# An antibody Fv against an ArsR family regulator

The target, an ArsR family transcriptional regulator from Sphingomonadales: MDQDKAVAALAALAQETRLSVFRLLIKVGPDGMIAGAVADAMDVPPSTMSHHLAKLELAGLVTSWRTSRQIHYAADYAGMQALLTFLMADCCQGDPRACADLLSTIACDAVGEDEGACARSGAK

The starting Fv: VH: QVQLVQSGAEVKKPGASVKVSCKAFGYTFIYHSLHWVRQAPGQGLEWVGWISGFDGRTRYAQKFQGRVTMTRDTSISTAYMELSRLRSDDTAVYYCARGLSSPDYDKTSWGQGTMVTVSS VL: DIQMTQSPSSVSASVGDRVTIACQASQYDIKYLNWYQQRPGKAPQLLIYKASNLESGVPSRFSGSGSGTDFTLTINSLQPEDFATYYCQQIEYYPHTFGGGTKLEIK

Modelled complex:
């Protein structure tokens, strides 16, 4: 991911509703949600939600597909990973051990504190 | 088979606070928002605000800003509306409601209402 | 805030009549306007969404029309169960304001 794409992704997330939609779709998982359900969850008219979802999709943060008369949306996990990778590229100053605690913390928050390395590293 | 069940009637004195609950059944709570709407006796409907079931984000009508707090507990699928510094003109039935933004996705659903009476 | 002005505030009509209720927004171009029916002692029920779409299970004698700032609810061939209070609401801008209501009474 280059800087122009990272700026576009961050700009797409720099709005209250779009950030909440992205986090909701991350939590829902790859099966996604239909567009109407997303609009209802965020208390936004369907046409307004369409514009938000289009901005997120253009930025590579969500994907869509059609089933019958419904449009489904899901988070683009590869897009999220690319953005996080870009933001953290220089975190370690070339030493991955310098950022090990940060990366461990992010992973633990994502899967809960009681699993795997998070359970063994409860001192952190 | 969506159902919203609200807490019982409350009688309060001016200056007190009230907290009304709305327990949700028949749907996945965190994928929806809830609205609060009130109706003074013999009067029209007034939108108070809404809360996201997902992240707890809220928006309040400006006249309630600073006096209303909406929260939710996702573990028991329950939303709350707390109104502080009560006045006699806060006497109303308070409703919670779901599905007001996208009724073509799902039918709207309203709680039974909670009467809040503010009198000295 | 957008004010929603309903007229008339009340109307008397007979079974079989055609009734028209108006709703006007104070500003903007409103696309998302709901109509509700409220019977005495009951919670409101949605009749019409997005100005003209009939909610599931609502009789076809109800219809909505209008755009921009001017909207209309029409009840053709009024039935005894239609005596209630009717509200419009815009849901496009915060706060999601309701109209003042129109009470429909039997003549």
């Amino acid at each position: 991911m280059d800087q122009d794409k990272a700026v576009a992704a961050l700009a797409a997330l720099a709005q209250e509703t779009r950030l909440s939609v992205f986090r909701l779709l991350i939590k829902v998982g790859p099966d996604g949600m239909i567009a109407g359900a997303v609009a209802d969850a965020m208390d936004v008219p369907p046409s307004t939600m369409s514009h938000h979802l289009a901005k997120l999709e253009l930025a590579g943060l969500v994907t869509s597909w059609r089933t019958s008369r419904q449009i489904h949306y899901a988070a683009d996990y590869a897009g999220m990973q690319a953005l996080l990778t870009f933001l953290m590229a220089d975190c370690c100053q070339g030493d991955p051990r310098a950022c090990a605690d940060l990366l461990s913390t992010i992973a633990c928050d994502a899967v809960g504190e009681d699993e795997g390395a998070c359970a063994r590293s409860g001192a952190k | 088979q969506v159902q919203l069940v609200q807490s019982g009637a409350e009688v309060k004195k001016p200056g007190a606070s009230v907290k009304v609950s709305c327990k949700a059944f028949g749907y996945t709570f965190i994928y929806h928002s809830l609205h609060w709407v009130r109706q003074a006796p013999g009067q029209g409907l007034e939108w108070v605000g809404w809360i996201s079931g997902f992240d707890g984000r809220t928006r309040y009508a400006q006249k309630f800003q600073g006096r209303v707090t909406m929260t939710r507990d996702t573990s028991i699928s329950t939303a709350y509306m707390e109104l502080s510094r009560l006045r006699s003109d806060d006497t109303a039935v308070y409703y919670c409601a779901r599905g007001l933004s996208s009724p073509d996705y799902d039918k709207t659903s309203w709680g039974q209402g909670t009467m809040v009476t503010v009198s000295s | 805030d957008i004010q929603m002005t309903q007229s008339p505030s009340s109307v008397s009509a007979s079974v079989g009549d055609r009734v028209t209720i108006a709703c006007q927004a104070s500003q903007y171009d409103i696309k998302y306007l709901n109509w509700y029916q409220q019977r005495p002692g009951k919670a409101p029920q949605l009749l019409i969404y997005k100005a003209s779409n009939l909610e599931s299970g609502v009789p076809s004698r109800f219809s909505g029309s209008g755009s921009g700032t001017d909207f209309t609810l029409t009840i053709n061939s009024l039935q005894p169960e239609d005596f209630a209070t009717y509200y419009c609401q815009q849901i496009e801008y915060y706060p999601h304001t309701f109209g003042g209501g129109t009470k429909l009474e039997i003549k």

The site spans target helices bearing Glu16 to Val28 and Gly36 to Met42, the Met33–Ile34 loop, and the stretch from Asp43 to Ser47. Antibody residues carry H: (heavy) or L: (light) and are numbered sequentially along each chain; unprefixed residues are the target's.

All structures and binding outcomes here are computed, and none was measured. Each mutant is compared with its parent, the best design so far, and replaces it only if favored.

## The CDR-H2 face and its neighbors

H:Arg57 packs against Glu16, forms a salt bridge with it and hydrogen-bonds to Ser20. What does H:p.Arg57Trp do?

Predicted affinity falls sharply, and no reliable binding arrangement emerges. Tryptophan is bulky and neutral, so losing the charge pair probably matters.

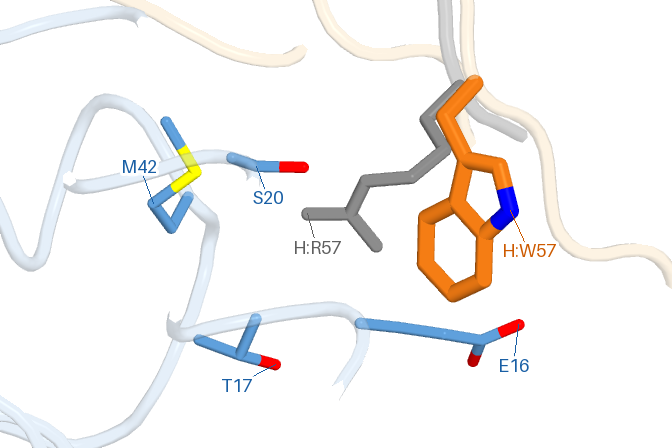
H:p.Arg57Trp near Glu16 and Ser20, with the old side chain gray, the new one orange and target residues blue. These views use one predicted model apiece and draw its polar contacts as dashes; the text follows the consensus of the predictions, so the two can differ.

How does H:p.His35Asn fare, given that the histidine touches and hydrogen-bonds to Asp43?

The mutant underperforms in silico, with its placement uncertain. Asparagine can donate hydrogen bonds too, but may be too short to reach the carboxylate.

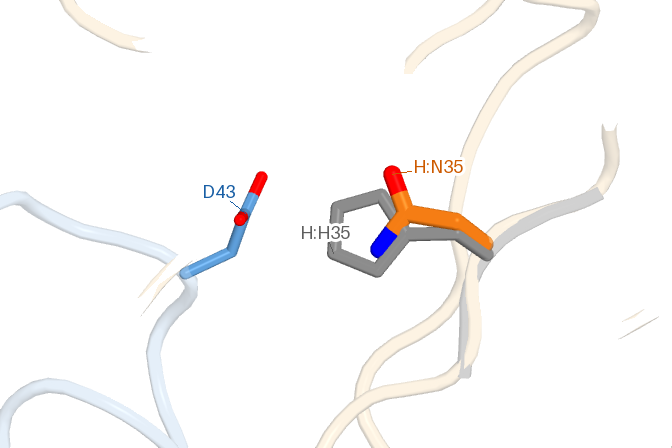
H:p.His35Asn beside Asp43, overlaid on the parent's pose.

H:Trp50 lies against Met42 and Asp43, H:Tyr105 covers Ile34, Gly36 and Ala37, and L:Tyr94 hydrogen-bonds to Asp43. What follows from H:p.Trp50Asn/H:p.Tyr105Thr/L:p.Tyr94Arg?

The calculation disfavors this mutant and leaves its contacts unresolved. Lost aromatic surface is a plausible cause, though no single mutation can be blamed.

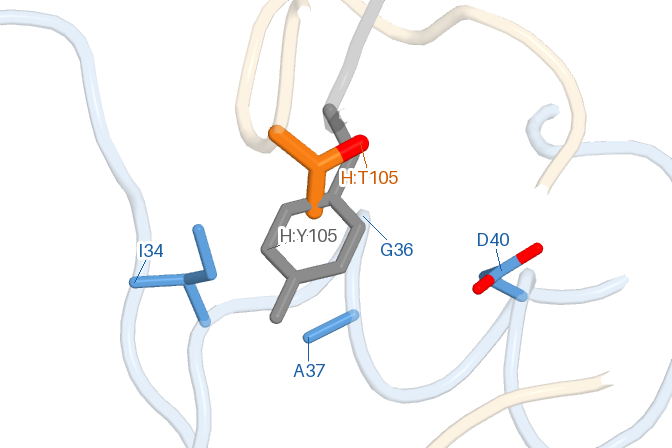
H:p.Tyr105Thr with Ile34, Gly36, Ala37 and Asp40.

H:Phe54 rests on Arg23, Leu24 and Lys27. What happens when H:p.Phe54Tyr adds a hydroxyl?

A much weaker binder is expected. The modelled complex is too uncertain to show why, but the hydroxyl may crowd the helix or be buried without a partner.

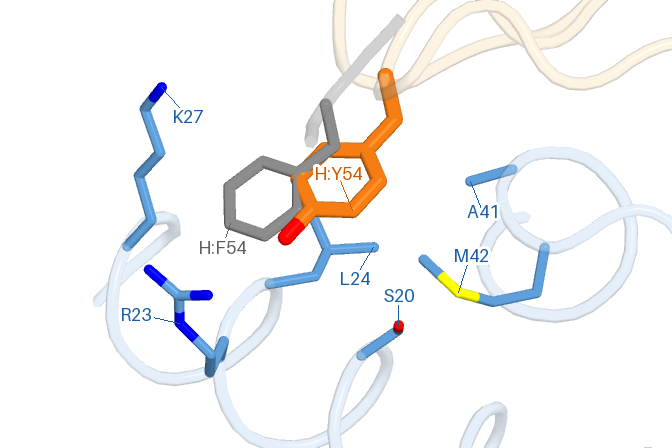
H:p.Phe54Tyr with Arg23, Leu24 and Lys27.

## The heavy-chain loops around Asp40

What is the effect of H:p.Ser102Leu, at a serine that sits against Asp40?

It is strongly disfavored by the calculation, which finds no dependable fit. A larger, nonpolar side chain probably suits this spot beside a carboxylate poorly.

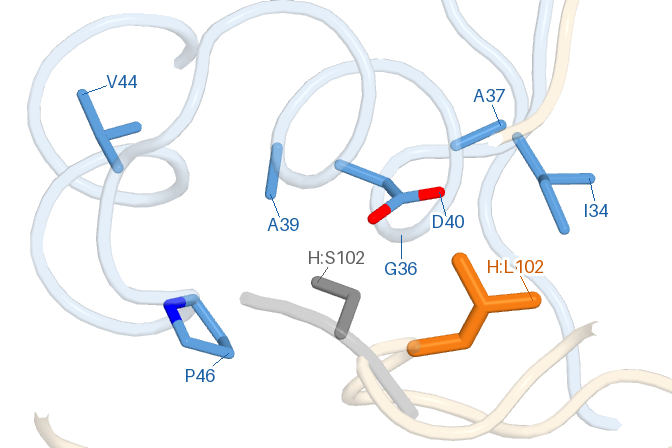
H:p.Ser102Leu near Gly36, Ala39 and Asp40.

H:Thr28 has no steady target contact, H:Arg57 engages Glu16 and Ser20, and H:Ser101 touches and hydrogen-bonds to Asp43. How does H:p.Thr28Ile/H:p.Arg57Lys/H:p.Ser101Tyr compare?

Predicted affinity rises, and this mutant becomes the parent. H:Tyr101 spreads over Asp40, Asp43, Val44, Pro45 and Pro46, while its backbone and that of H:Leu100 hydrogen-bond to Asp40. H:Lys57 keeps only the Glu16 salt bridge, and H:Ile28 still lacks a steady contact.

Elsewhere, L:His96 gains packing against Asp43, but H:Tyr31 loses Leu24, H:His32 its bond to Asp40, and H:Arg59 its salt bridge to Glu16. The new tyrosine's broad packing may outweigh these losses, although none of the mutations is tested alone.

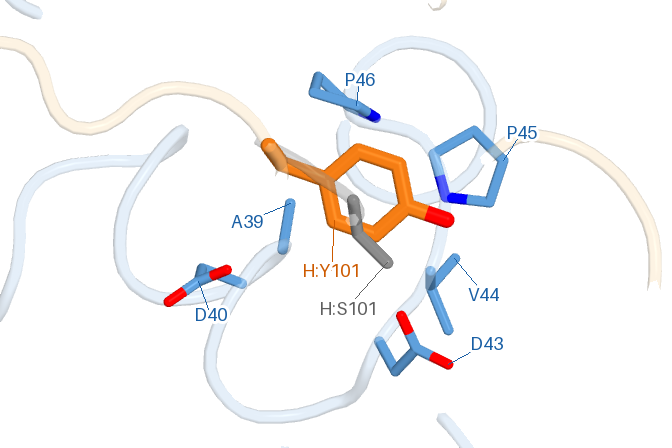
H:p.Ser101Tyr with Asp40 and Asp43 through Pro46.

Now H:Lys57 pairs with Glu16, H:Tyr101 covers Asp40 and Asp43 through Pro46, and L:Ile91 makes no lasting contact. What comes of H:p.Lys57Arg/H:p.Tyr101Pro/L:p.Ile91Val?

The mutant underperforms badly in silico and cannot be placed with confidence. Proline is the main suspect, lacking both the aromatic ring and a backbone NH to offer Asp40, but the other mutations may contribute.

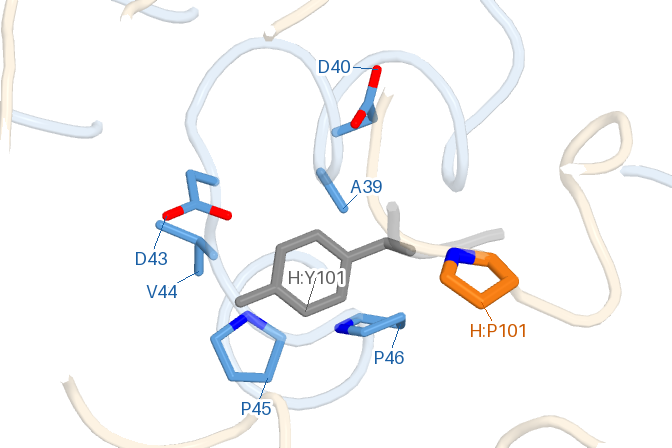
H:p.Tyr101Pro with Asp40 and Asp43 through Pro46.

H:Gly99 only grazes Asp40. How does H:p.Gly99Glu affect the design?

Predicted affinity drops steeply, with no trustworthy complex. Glutamate would bring negative charge near Asp40 and Asp43, and there may be little room for any side chain.

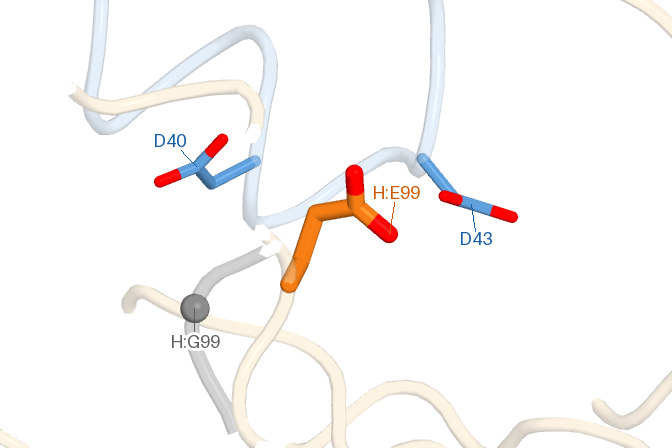
H:p.Gly99Glu near Asp40 and Asp43.

## CDR-H1 and the surrounding aromatics

H:Tyr31 leans on Val28, H:Gly99 skims Asp40, and H:Tyr101 lies across Asp40 and Asp43 through Pro46. What does H:p.Tyr31Asp/H:p.Gly99Tyr/H:p.Tyr101Val yield?

It is expected to be a far weaker binder, of uncertain orientation. Removing the existing tyrosines and crowding the glycine position could both hurt, and their effects cannot be separated.

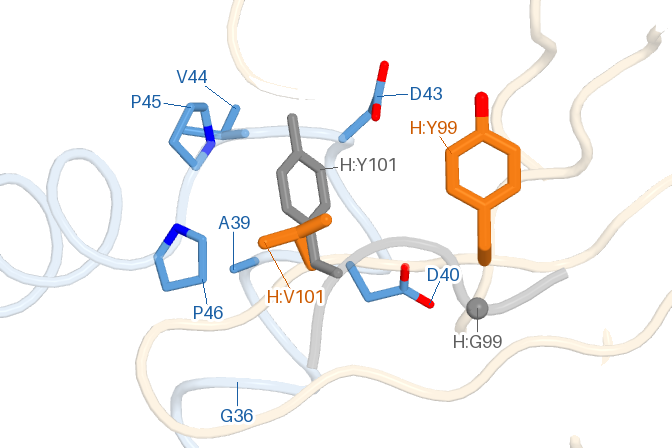
H:p.Gly99Tyr/H:p.Tyr101Val near Asp40, Asp43 and Pro46, overlaid on the parent's pose.

H:Tyr31 touches Val28, and H:His32 brushes Asp40 and Ala41. L:Tyr32 rests on Pro45 and Pro46 and hydrogen-bonds to the Ser47 backbone. How does H:p.Tyr31Phe/H:p.His32Phe/L:p.Tyr32Leu perform?

The calculation disfavors it heavily and gives no credible contacts. Each mutation removes a polar group, and leucine also gives up the ring against the prolines; any of these losses might be responsible.

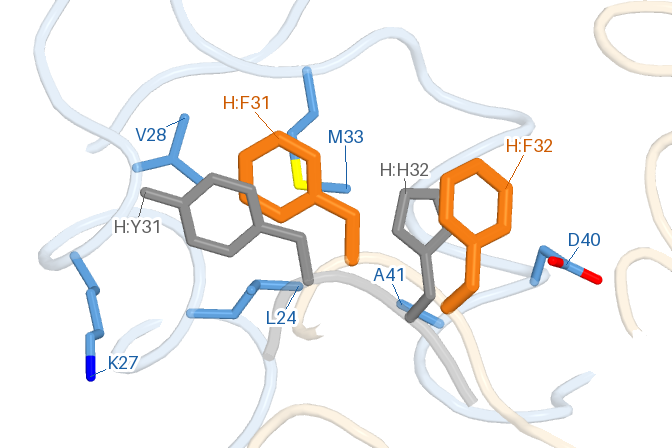
H:p.Tyr31Phe/H:p.His32Phe near Leu24, Val28, Asp40 and Ala41.

What about H:p.His32Tyr alone, given the histidine's faint contact with Asp40 and Ala41?

Predicted affinity falls. The tyrosine merely brushes Ala41, and H:Tyr105 loses its packing against Ile34. The larger ring may nudge CDR-H3 while adding little itself.

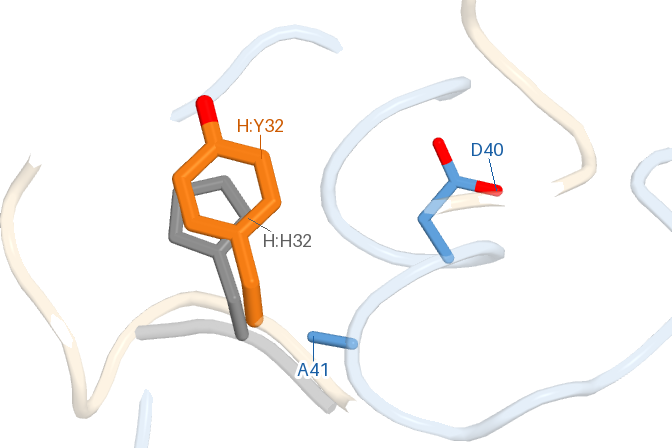
H:p.His32Tyr beside Asp40 and Ala41.

In this parent, H:Trp50 presses against Met42 and Asp43 and also hydrogen-bonds to Asp43. What does H:p.Trp50Glu change?

The mutant greatly underperforms in silico, without a well-defined binding mode. Glutamate likely sacrifices the ring's packing and repels Asp43.

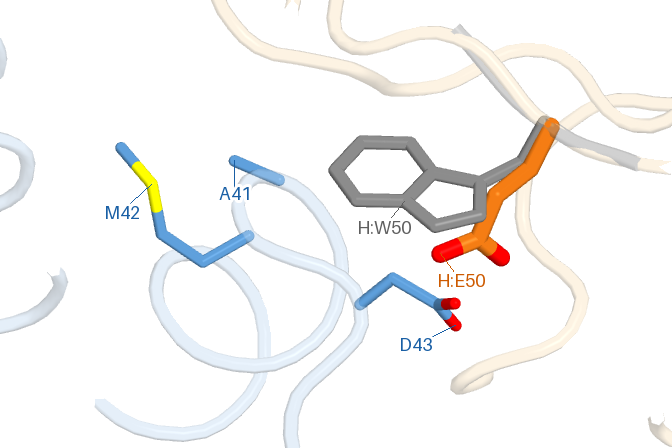
H:p.Trp50Glu with Ala41, Met42 and Asp43, overlaid on the parent's pose.

How does the design respond when H:p.Tyr31Leu replaces the ring that contacts Val28?

A weaker binder is expected. Leucine meets Met33 instead, and H:His32 regains its hydrogen bond to Asp40 while the H:Tyr101 backbone loses its own. The new contacts apparently do not repay those given up.

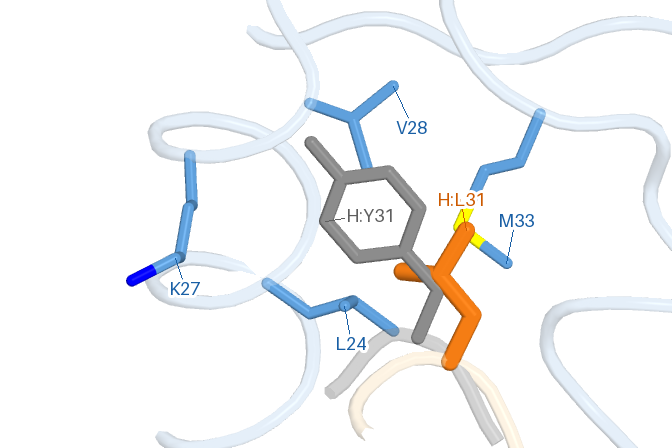
H:p.Tyr31Leu with Leu24, Lys27, Val28 and Met33.

## CDR-L3

L:Ile91 has no steady contact with the target. What results from L:p.Ile91Arg?

The mutant is favored by the calculation and is carried forward. L:Arg91 forms a salt bridge with Asp43, the likely source of the gain. H:Tyr31 recovers Leu24, and H:Leu100 trades its backbone bond to Asp40 for packing. Around Asp43, H:His35 loses its packing and H:Trp50 its hydrogen bond.

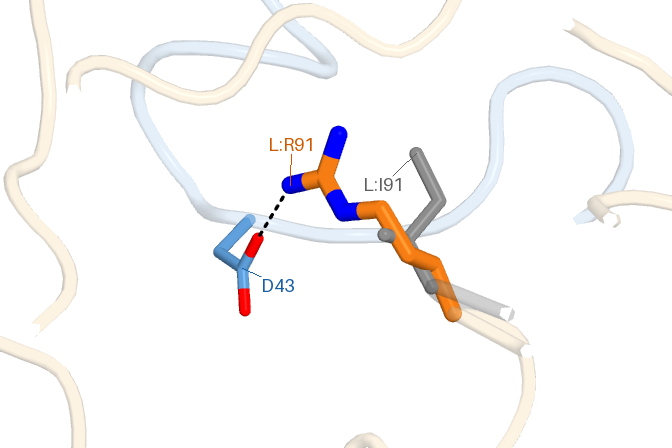
L:p.Ile91Arg beside Asp43.

## The whole interface

The best design carries H:p.Thr28Ile/H:p.Arg57Lys/H:p.Ser101Tyr/L:p.Ile91Arg. It far outperforms the starting Fv in silico, though its interface is predicted with only moderate confidence.

Its sequence: VH: QVQLVQSGAEVKKPGASVKVSCKAFGYIFIYHSLHWVRQAPGQGLEWVGWISGFDGKTRYAQKFQGRVTMTRDTSISTAYMELSRLRSDDTAVYYCARGLYSPDYDKTSWGQGTMVTVSS VL: DIQMTQSPSSVSASVGDRVTIACQASQYDIKYLNWYQQRPGKAPQLLIYKASNLESGVPSRFSGSGSGTDFTLTINSLQPEDFATYYCQQREYYPHTFGGGTKLEIK

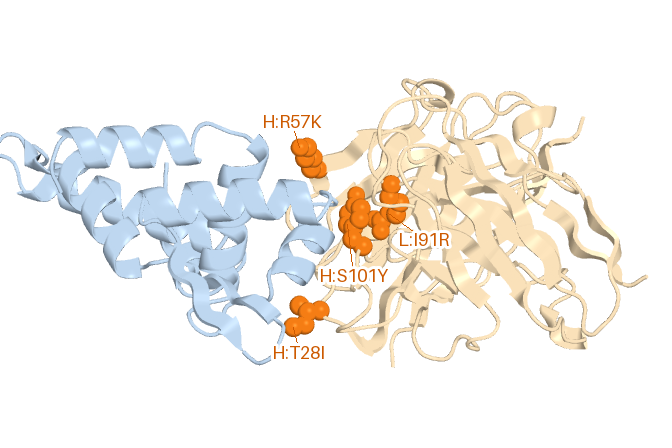
The final complex, with the target pale blue, the Fv pale orange and side chains that differ from the start as orange spheres.

The predictions favor positive charges and hydrogen-bond donors facing the target's acidic residues. Asp43 pairs with L:Arg91, supported by H:His35 and L:Tyr94, while Glu16 takes a basic side chain such as H:Lys57. Asp40 draws hydrogen bonds from H:Ser33, H:Tyr105 and the H:Tyr101 backbone.

They also favor aromatic packing: H:Phe54 and H:Tyr31 along the Leu24 helix, H:Trp50 on Met42, H:Tyr105 over Ile34 and Ala37, and H:Tyr101 and L:Tyr32 against Pro45 and Pro46. Those last three tyrosines are varied only in combination, so their individual roles are less certain.

The calculations argue against acidic residues at H:Trp50 or H:Gly99, extra bulk at H:His32, H:Gly99 or H:Ser102, a hydroxyl on H:Phe54, and removing rings that already lie against the target.